# Designing a minibinder against the ParE toxin

The target is the ParE toxin of a type II toxin-antitoxin system (parDE) from Chitinophagaceae.

Target sequence: MQINYTTDAFYALIQLVNYIESKNTQGAGLRWLSRFEKFLERKLKSASQIKLCNNIAFQQLNLRCIYFNEWIVAFSVYEDSVLIEALLHKSRISD

Starting binder: MSLYERHRRIDFNIKISDDMDIRIVRNGKSLEIYFRHGDIKRRFVFRKDSSEDDFLDMLDELKSLSGSPADFNEKIVMALIIAWRIFKRRKQ

Folding the sequences together gives this model.
Amino acid sequence: MQINYTTDAFYALIQLVNYIESKNTQGAGLRWLSRFEKFLERKLKSASQIKLCNNIAFQQLNLRCIYFNEWIVAFSVYEDSVLIEALLHKSRISD
Amino acid sequence: MSLYERHRRIDFNIKISDDMDIRIVRNGKSLEIYFRHGDIKRRFVFRKDSSEDDFLDMLDELKSLSGSPADFNEKIVMALIIAWRIFKRRKQ
Repeated sequence: MQINYTTDAFYALIQLVNYIESKNTQGAGLRWLSRFEKFLERKLKSASQIKLCNNIAFQQLNLRCIYFNEWIVAFSVYEDSVLIEALLHKSRISD
Repeated sequence: MSLYERHRRIDFNIKISDDMDIRIVRNGKSLEIYFRHGDIKRRFVFRKDSSEDDFLDMLDELKSLSGSPADFNEKIVMALIIAWRIFKRRKQ
């Protein structure tokens, strides 16, 4: 299962990694990224079985959601790949 | 290229100053880094078999071409590292 990112999701990932790095010891951001990538690989093996997001706007875009700590990862599923389309803090989204 | 396929690639611009920017383009086959500082323009192309040393050499060259650690800072370097890791992630 290949995992791809949109430009918007990539930007959000950069901002998050930099934020974590700025608030913690040196290297914390990249260590977080490693855990995040492993999480994505584990969860997205069965990506097509994951339900659509509860948020109405994401649901209308046919996005599926998974949660990593307090972060929501919104994605879409294709034949042999997954596209990460949004990464945001759960407090910034309503159902 | 369909609209759907267009959304599958990264095309991300970082404006560092009025005359300095970096463009990060990733598609399924390559990672391309475009650097501009005034009239100086450089293009770096990485493929799946490119080495980490090639990427680190690019970082060293960009640091030299930028001329200022205040402009080519840790946030810019982190963005390039993330792009590289996402591009090289795989198979393993």

All structures and outcomes described here were predicted by computation, and none was measured experimentally.

## Design 1: A83I + R89K

In the binder's third helix, A83 lay against target F10, while R89 touched target I3 and formed a salt bridge with E41. The mutant ranked far lower than the starting design.

I83 met target I14 instead, and K89 rested against E37 without the bridge. Despite new contacts elsewhere, binder I82 lost target F10 and binder D11 lost its backbone hydrogen bond to target T7. The bulkier isoleucine may have disturbed a close fit.

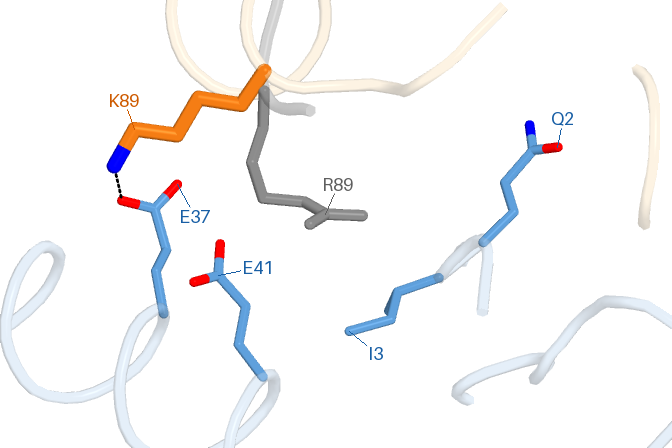
R89K near target I3, E37 and E41, with the old side chain gray, the new one orange and target residues blue. Each close-up shows one of several predicted models, with close polar atoms joined by dashes; the discussion ignores those that don't recur across predictions.

## Design 2: D11Y + I86V

Binder D11, in the first strand, made a backbone hydrogen bond to target T7, and I86, in the third helix, packed against target Y5 and F10. The pair was predicted to be highly damaging.

No reliable complex emerged. The shorter valine may have underfilled the space beside the aromatic rings, or tyrosine may have unsettled the strand.

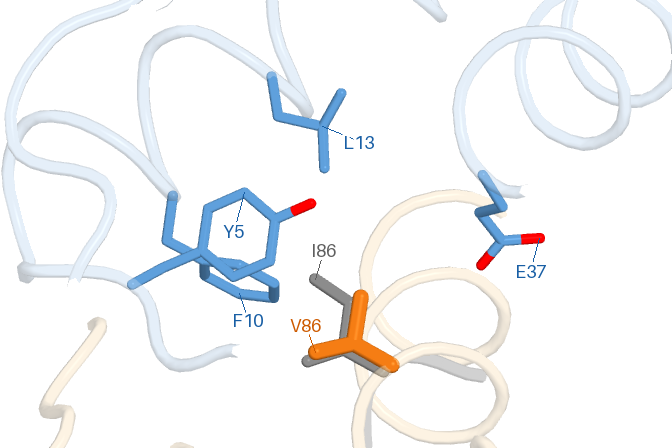
I86V with target Y5, F10, L13 and E37.

## Design 3: R85N + R89E

Binder R85 lay along target L33, hydrogen-bonded to S34 and formed a salt bridge with E37. One turn away, binder R89 paired with target E41. Replacing both gave a design expected to be a much weaker binder.

Its position on the target was uncertain. Removing both positive charges and adding a negative one probably made the helix a poor match for the target's glutamates.

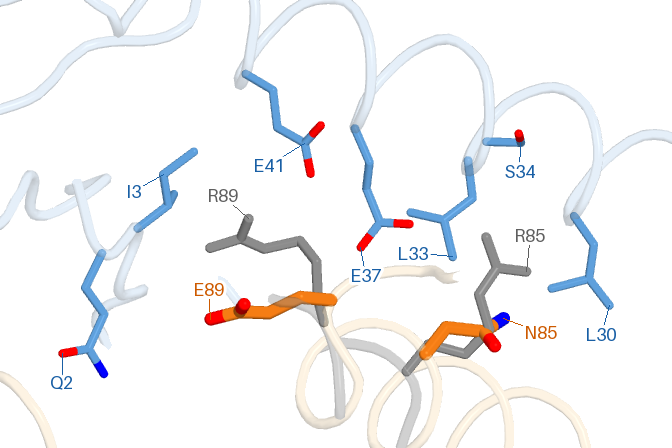
R85N + R89E with target L33, S34, E37 and E41.

## Design 4: R8Q + I10K

R8, in the binder's first helix, only grazed target N4, Y5 and L83, whereas I10, in the first strand, packed against target F10. This design ranked far worse.

Q8 made no lasting contact and K10 merely brushed target T7, although binder R26 now reached target F10. A charged lysine was probably a poor substitute for isoleucine against an aromatic ring.

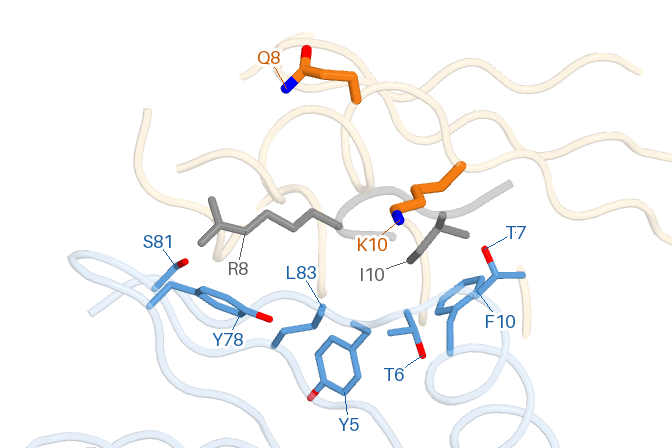
R8Q + I10K with target Y5, T7, F10 and L83.

## Design 5: D11E + R89K

These mutations preserved the charges of binder D11, whose backbone bonded to target T7, and R89, which paired with target E41. The design ranked lower.

K89 kept the salt bridge, and binder R90 gained a hydrogen bond to target N4. However, E11 only skimmed target T7, and binder F12 lost touch with it. The loosened strand seemed the likelier cause.

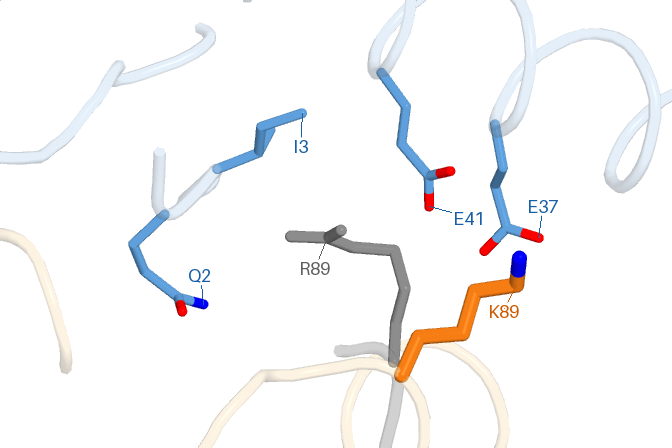
R89K with target I3, E37 and E41.

## Design 6: R8Y + D11T

Binder R8 had lightly touched target N4, Y5 and L83, and D11 had bonded to target T7. Together, the mutations were predicted to be harmful.

Y8 packed against target N4 and T11 retained the backbone bond, but binder F12 again lost target T7. The contacts did not clearly explain the decline.

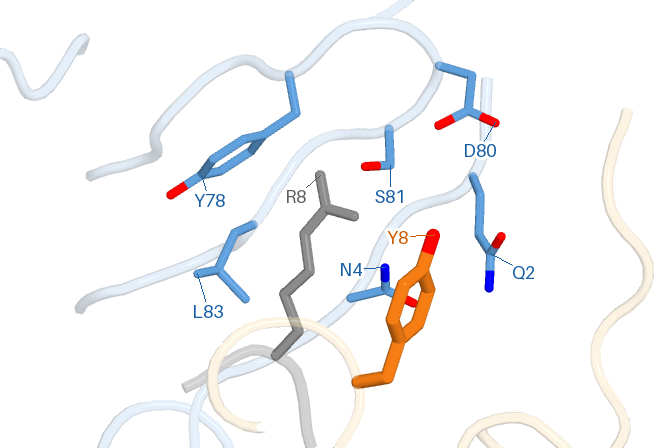
R8Y with target N4, Y78, S81 and L83.

## Design 7: M78F + I86K

In the binder's third helix, M78 spanned target V17, N18, E21 and L30, and I86 covered target Y5 and F10. The resulting design ranked much lower.

It could not be placed on the target with confidence. Lysine probably brought charge into a hydrophobic patch, and a rigid phenylalanine may have fitted less easily than flexible methionine.

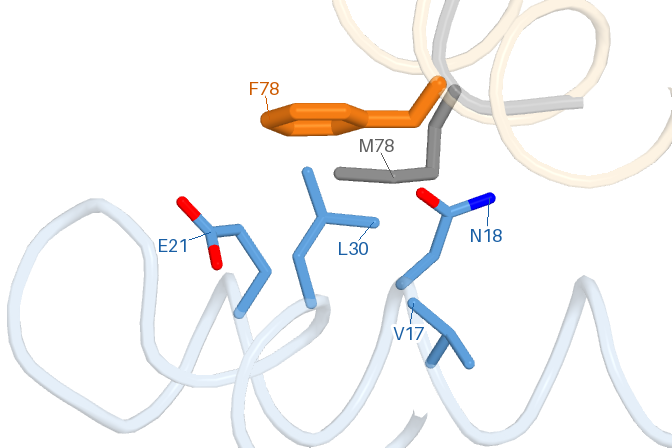
M78F, laid onto the earlier design's pose, with target V17, N18, E21 and L30.

## Design 8: Y4F + R26A

Y4, in the binder's first helix, rested on target Y78, while R26, in the second strand, grazed target Q2 and N4. The pair was predicted to be tolerated, ranking about level, and was not kept.

F4 preserved the ring contact, A26 had no steady partner, and binder M78 lost target E21. Neither the tyrosine hydroxyl nor the arginine appeared essential.

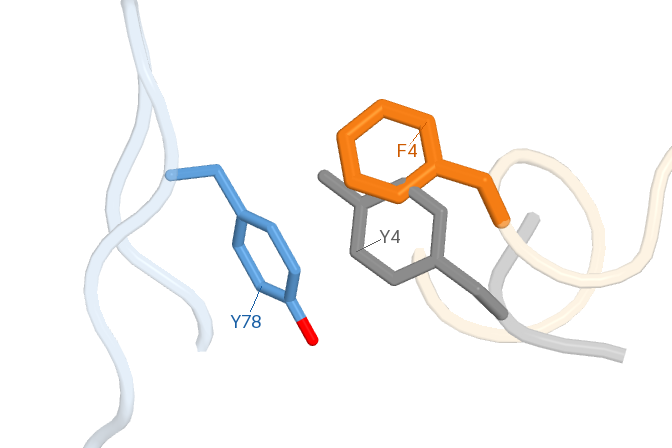
Y4F with target Y78.

## Design 9: R26T + R85S

Binder R26 had only fleeting contact with the target, whereas R85 engaged target L33, S34 and E37. This combination was predicted to be very harmful.

T26 made no steady contact, and S85 offered only a hydrogen bond to target E37. Since losing R26 had been tolerated in design 8, the likelier cause was losing the length and charge of R85.

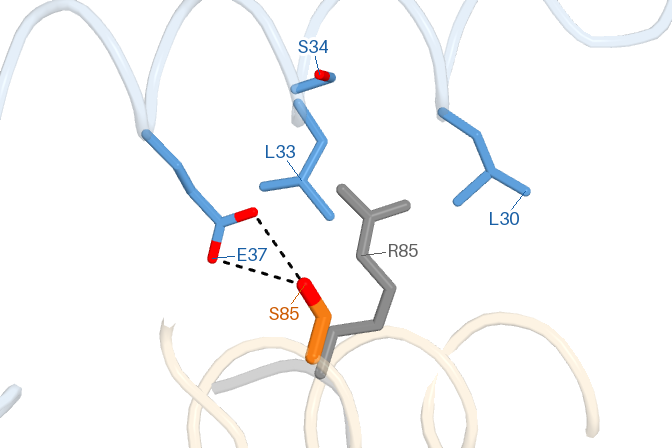
R85S with target L33, S34 and E37.

## Design 10: D11R + F12H

Beside binder D11 and its backbone bond to target T7, F12 packed against target T7, F10, Y11 and I14. Mutating both made the design rank far worse.

No dependable binding arrangement was found. Charge reversal at position 11, or a polar ring facing a largely hydrophobic surface, could have been responsible.

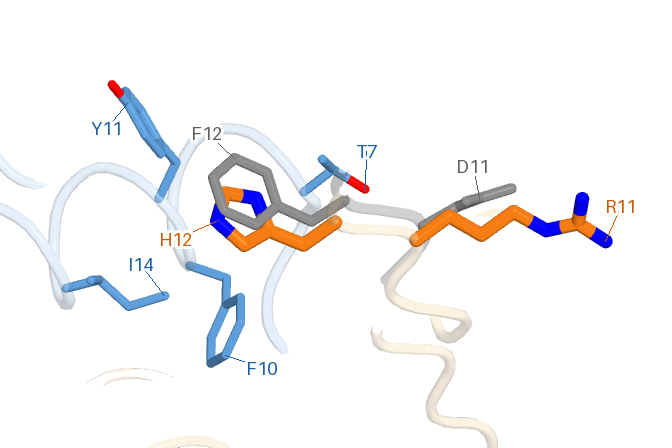
D11R + F12H with target T7, F10, Y11 and I14.

## Design 11: H7R + I22L

H7, in the binder's first helix, brushed target Y5, T6 and L83, while I22, in the second strand, had no steady target contact. The design ranked higher and became the best design so far.

R7 formed a salt bridge with target E85, L22 stayed off the interface, and binder M78 lost target E21. Arginine's reach and charge probably supplied the gain, though an internal effect of leucine remained possible.

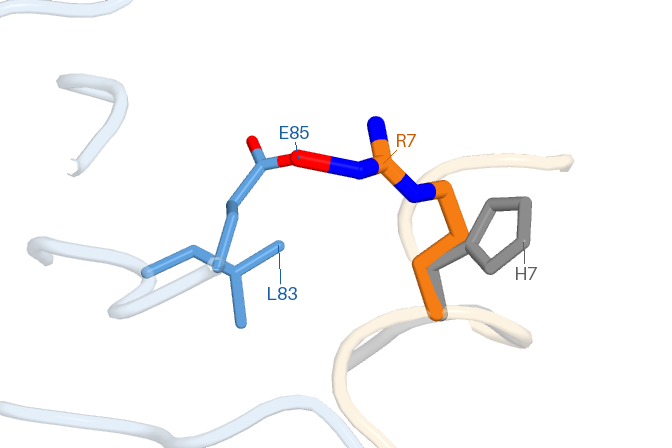
H7R with target L83 and E85.

## Design 12: F12A + E74S

Binder F12 covered target T7, F10, Y11 and I14, while E74, in the third helix, made no lasting contact. Relative to design 11, the pair was predicted to be advantageous, and it was carried forward.

A12 still touched target F10 and Y11, and S74 grazed N18. Binder N13 gained a backbone hydrogen bond to target Y11. Removing the ring may have let the strand approach more closely, although the loss of E74's charge could also have contributed.

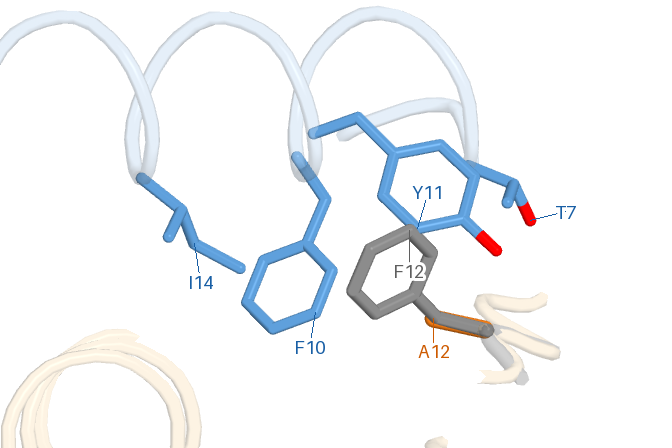
F12A with target T7, F10, Y11 and I14.

## Design 13: R7G + I82F

Binder R7 paired with target E85, and I82, in the third helix, nestled among target F10, L13, I14 and V17. The mutant was expected to be a far weaker binder than design 12.

Its docking was unreliable. Glycine could not form the salt bridge and tends to destabilize helices, while phenylalanine may have overfilled the hydrophobic site.

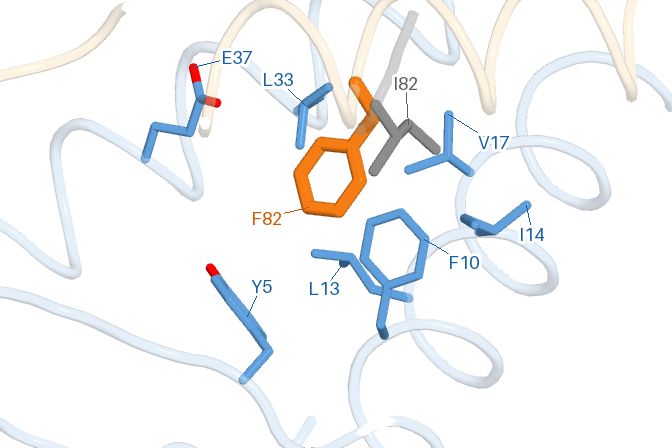
I82F with target F10, L13, I14 and V17.

## Design 14: I86M + R90N

Binder I86 lay against target Y5 and F10, and R90, in the loop after the third helix, had no steady partner. The mutations were predicted to be harmless but brought no clear gain, so design 12 remained the best design so far.

M86 kept its contacts and added target L13. N90 touched target Q2 and hydrogen-bonded to N4 and the I3 backbone. Methionine apparently suited the hydrophobic patch, but extra contacts did not guarantee a higher rank.

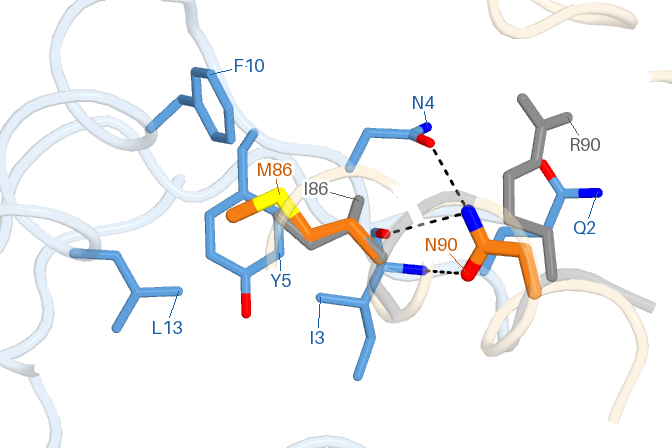
I86M + R90N with target Q2, I3, N4, Y5, F10 and L13.

## Design 15: R26I + R90M

Binder R26 just reached target N4, and R90 lacked a lasting contact. Replacing both was predicted to be helpful, and this became the best design so far.

I26 had no steady partner, and M90 only brushed target Q2 and N4. Elsewhere, binder R7 packed against target L83, and binder K91 made a backbone hydrogen bond to target Q2. The benefit was probably indirect, perhaps from letting the binder settle against the target's first strand.

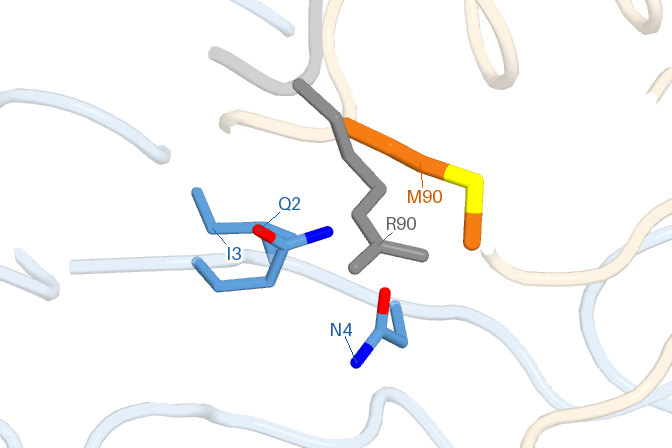
R90M with target Q2, I3 and N4.

## Design 16: A12S + A83P

Binder A12 touched target F10 and Y11, and A83 also faced target F10. The design ranked worse than design 15.

Both new residues still met target F10, and binder I14 picked up target Y11. However, binder N13 lost its backbone bond to that tyrosine, and binder M78 lost target N18. Proline may have distorted the helix, or the more polar serine may have shifted the strand.

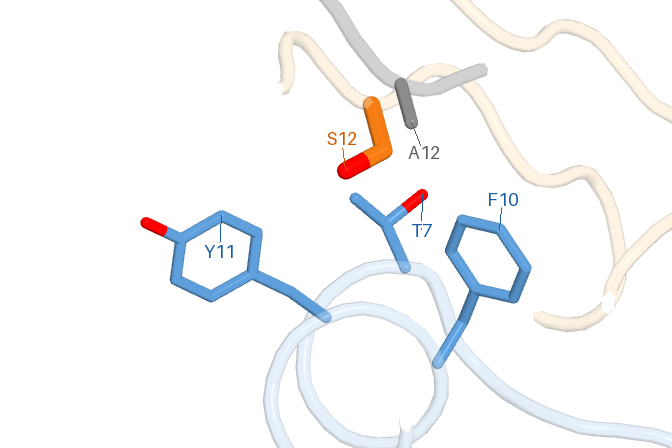
A12S with target T7, F10 and Y11.

## Design 17: I10A + D11L

Binder I10 now packed against both target Y5 and F10, and D11 still bonded to target T7. The mutations were predicted to be severely damaging.

L11 kept the backbone bond, but A10 made no steady contact and the binder shifted. Binder Y4 lost its hydrogen bonds to target N4 and S81, and binder R8 lost target N4. Alanine was probably too small to anchor the strand.

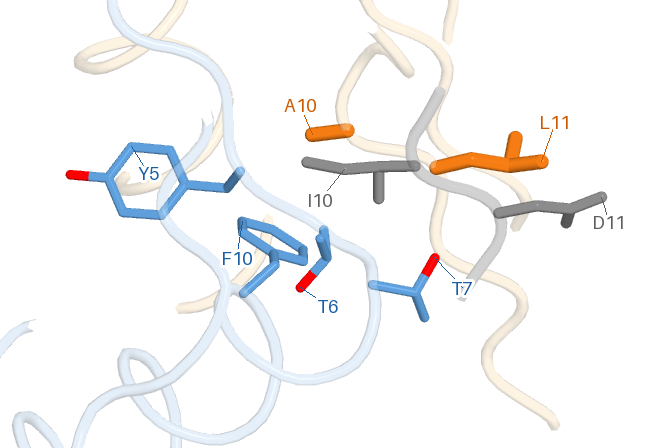
I10A + D11L with target Y5, T6, T7 and F10.

## The best design

Design 15 was best overall, ranking far higher than the start with a confidently predicted interface. It carried H7R + F12A + I22L + R26I + E74S + R90M.

Final binder: MSLYERRRRIDANIKISDDMDLRIVINGKSLEIYFRHGDIKRRFVFRKDSSEDDFLDMLDELKSLSGSPADFNSKIVMALIIAWRIFKRMKQ

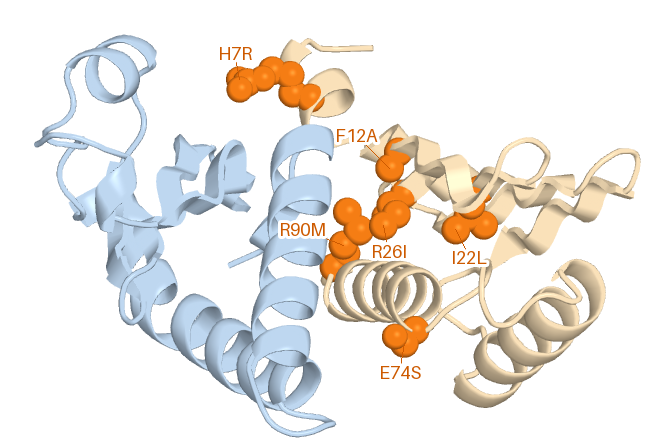
The final complex, with the target pale blue, the binder pale orange and side chains that differ from the start as orange spheres.

## What the target wants from a binder

The predictions favor hydrophobic side chains of fitting size around target F10 and its neighbors Y5, L13, I14 and V17. In the binder, that means isoleucine at 10 and 82, isoleucine or methionine at 86, and alanine at 12 and 83, supported by I24, M78 and A79.

Around this core, they favor binder R85 and R89 facing target E37 and E41, and R7 reaching target E85. They also favor an aromatic ring at binder position 4 and backbone hydrogen bonds to target T7, Y11 and Q2. Aspartate is the safest choice at binder position 11, since every design replacing it ranked lower, whereas positions 26 and 90 need no arginine.

Because mutations came in pairs, individual effects remain inferences. Still, the predictions argue against charge in the hydrophobic core, shrinking binder I10 or I86, extra bulk at 78, 82 or 83, proline in the third helix, and removing the positive charges that face the target's glutamates.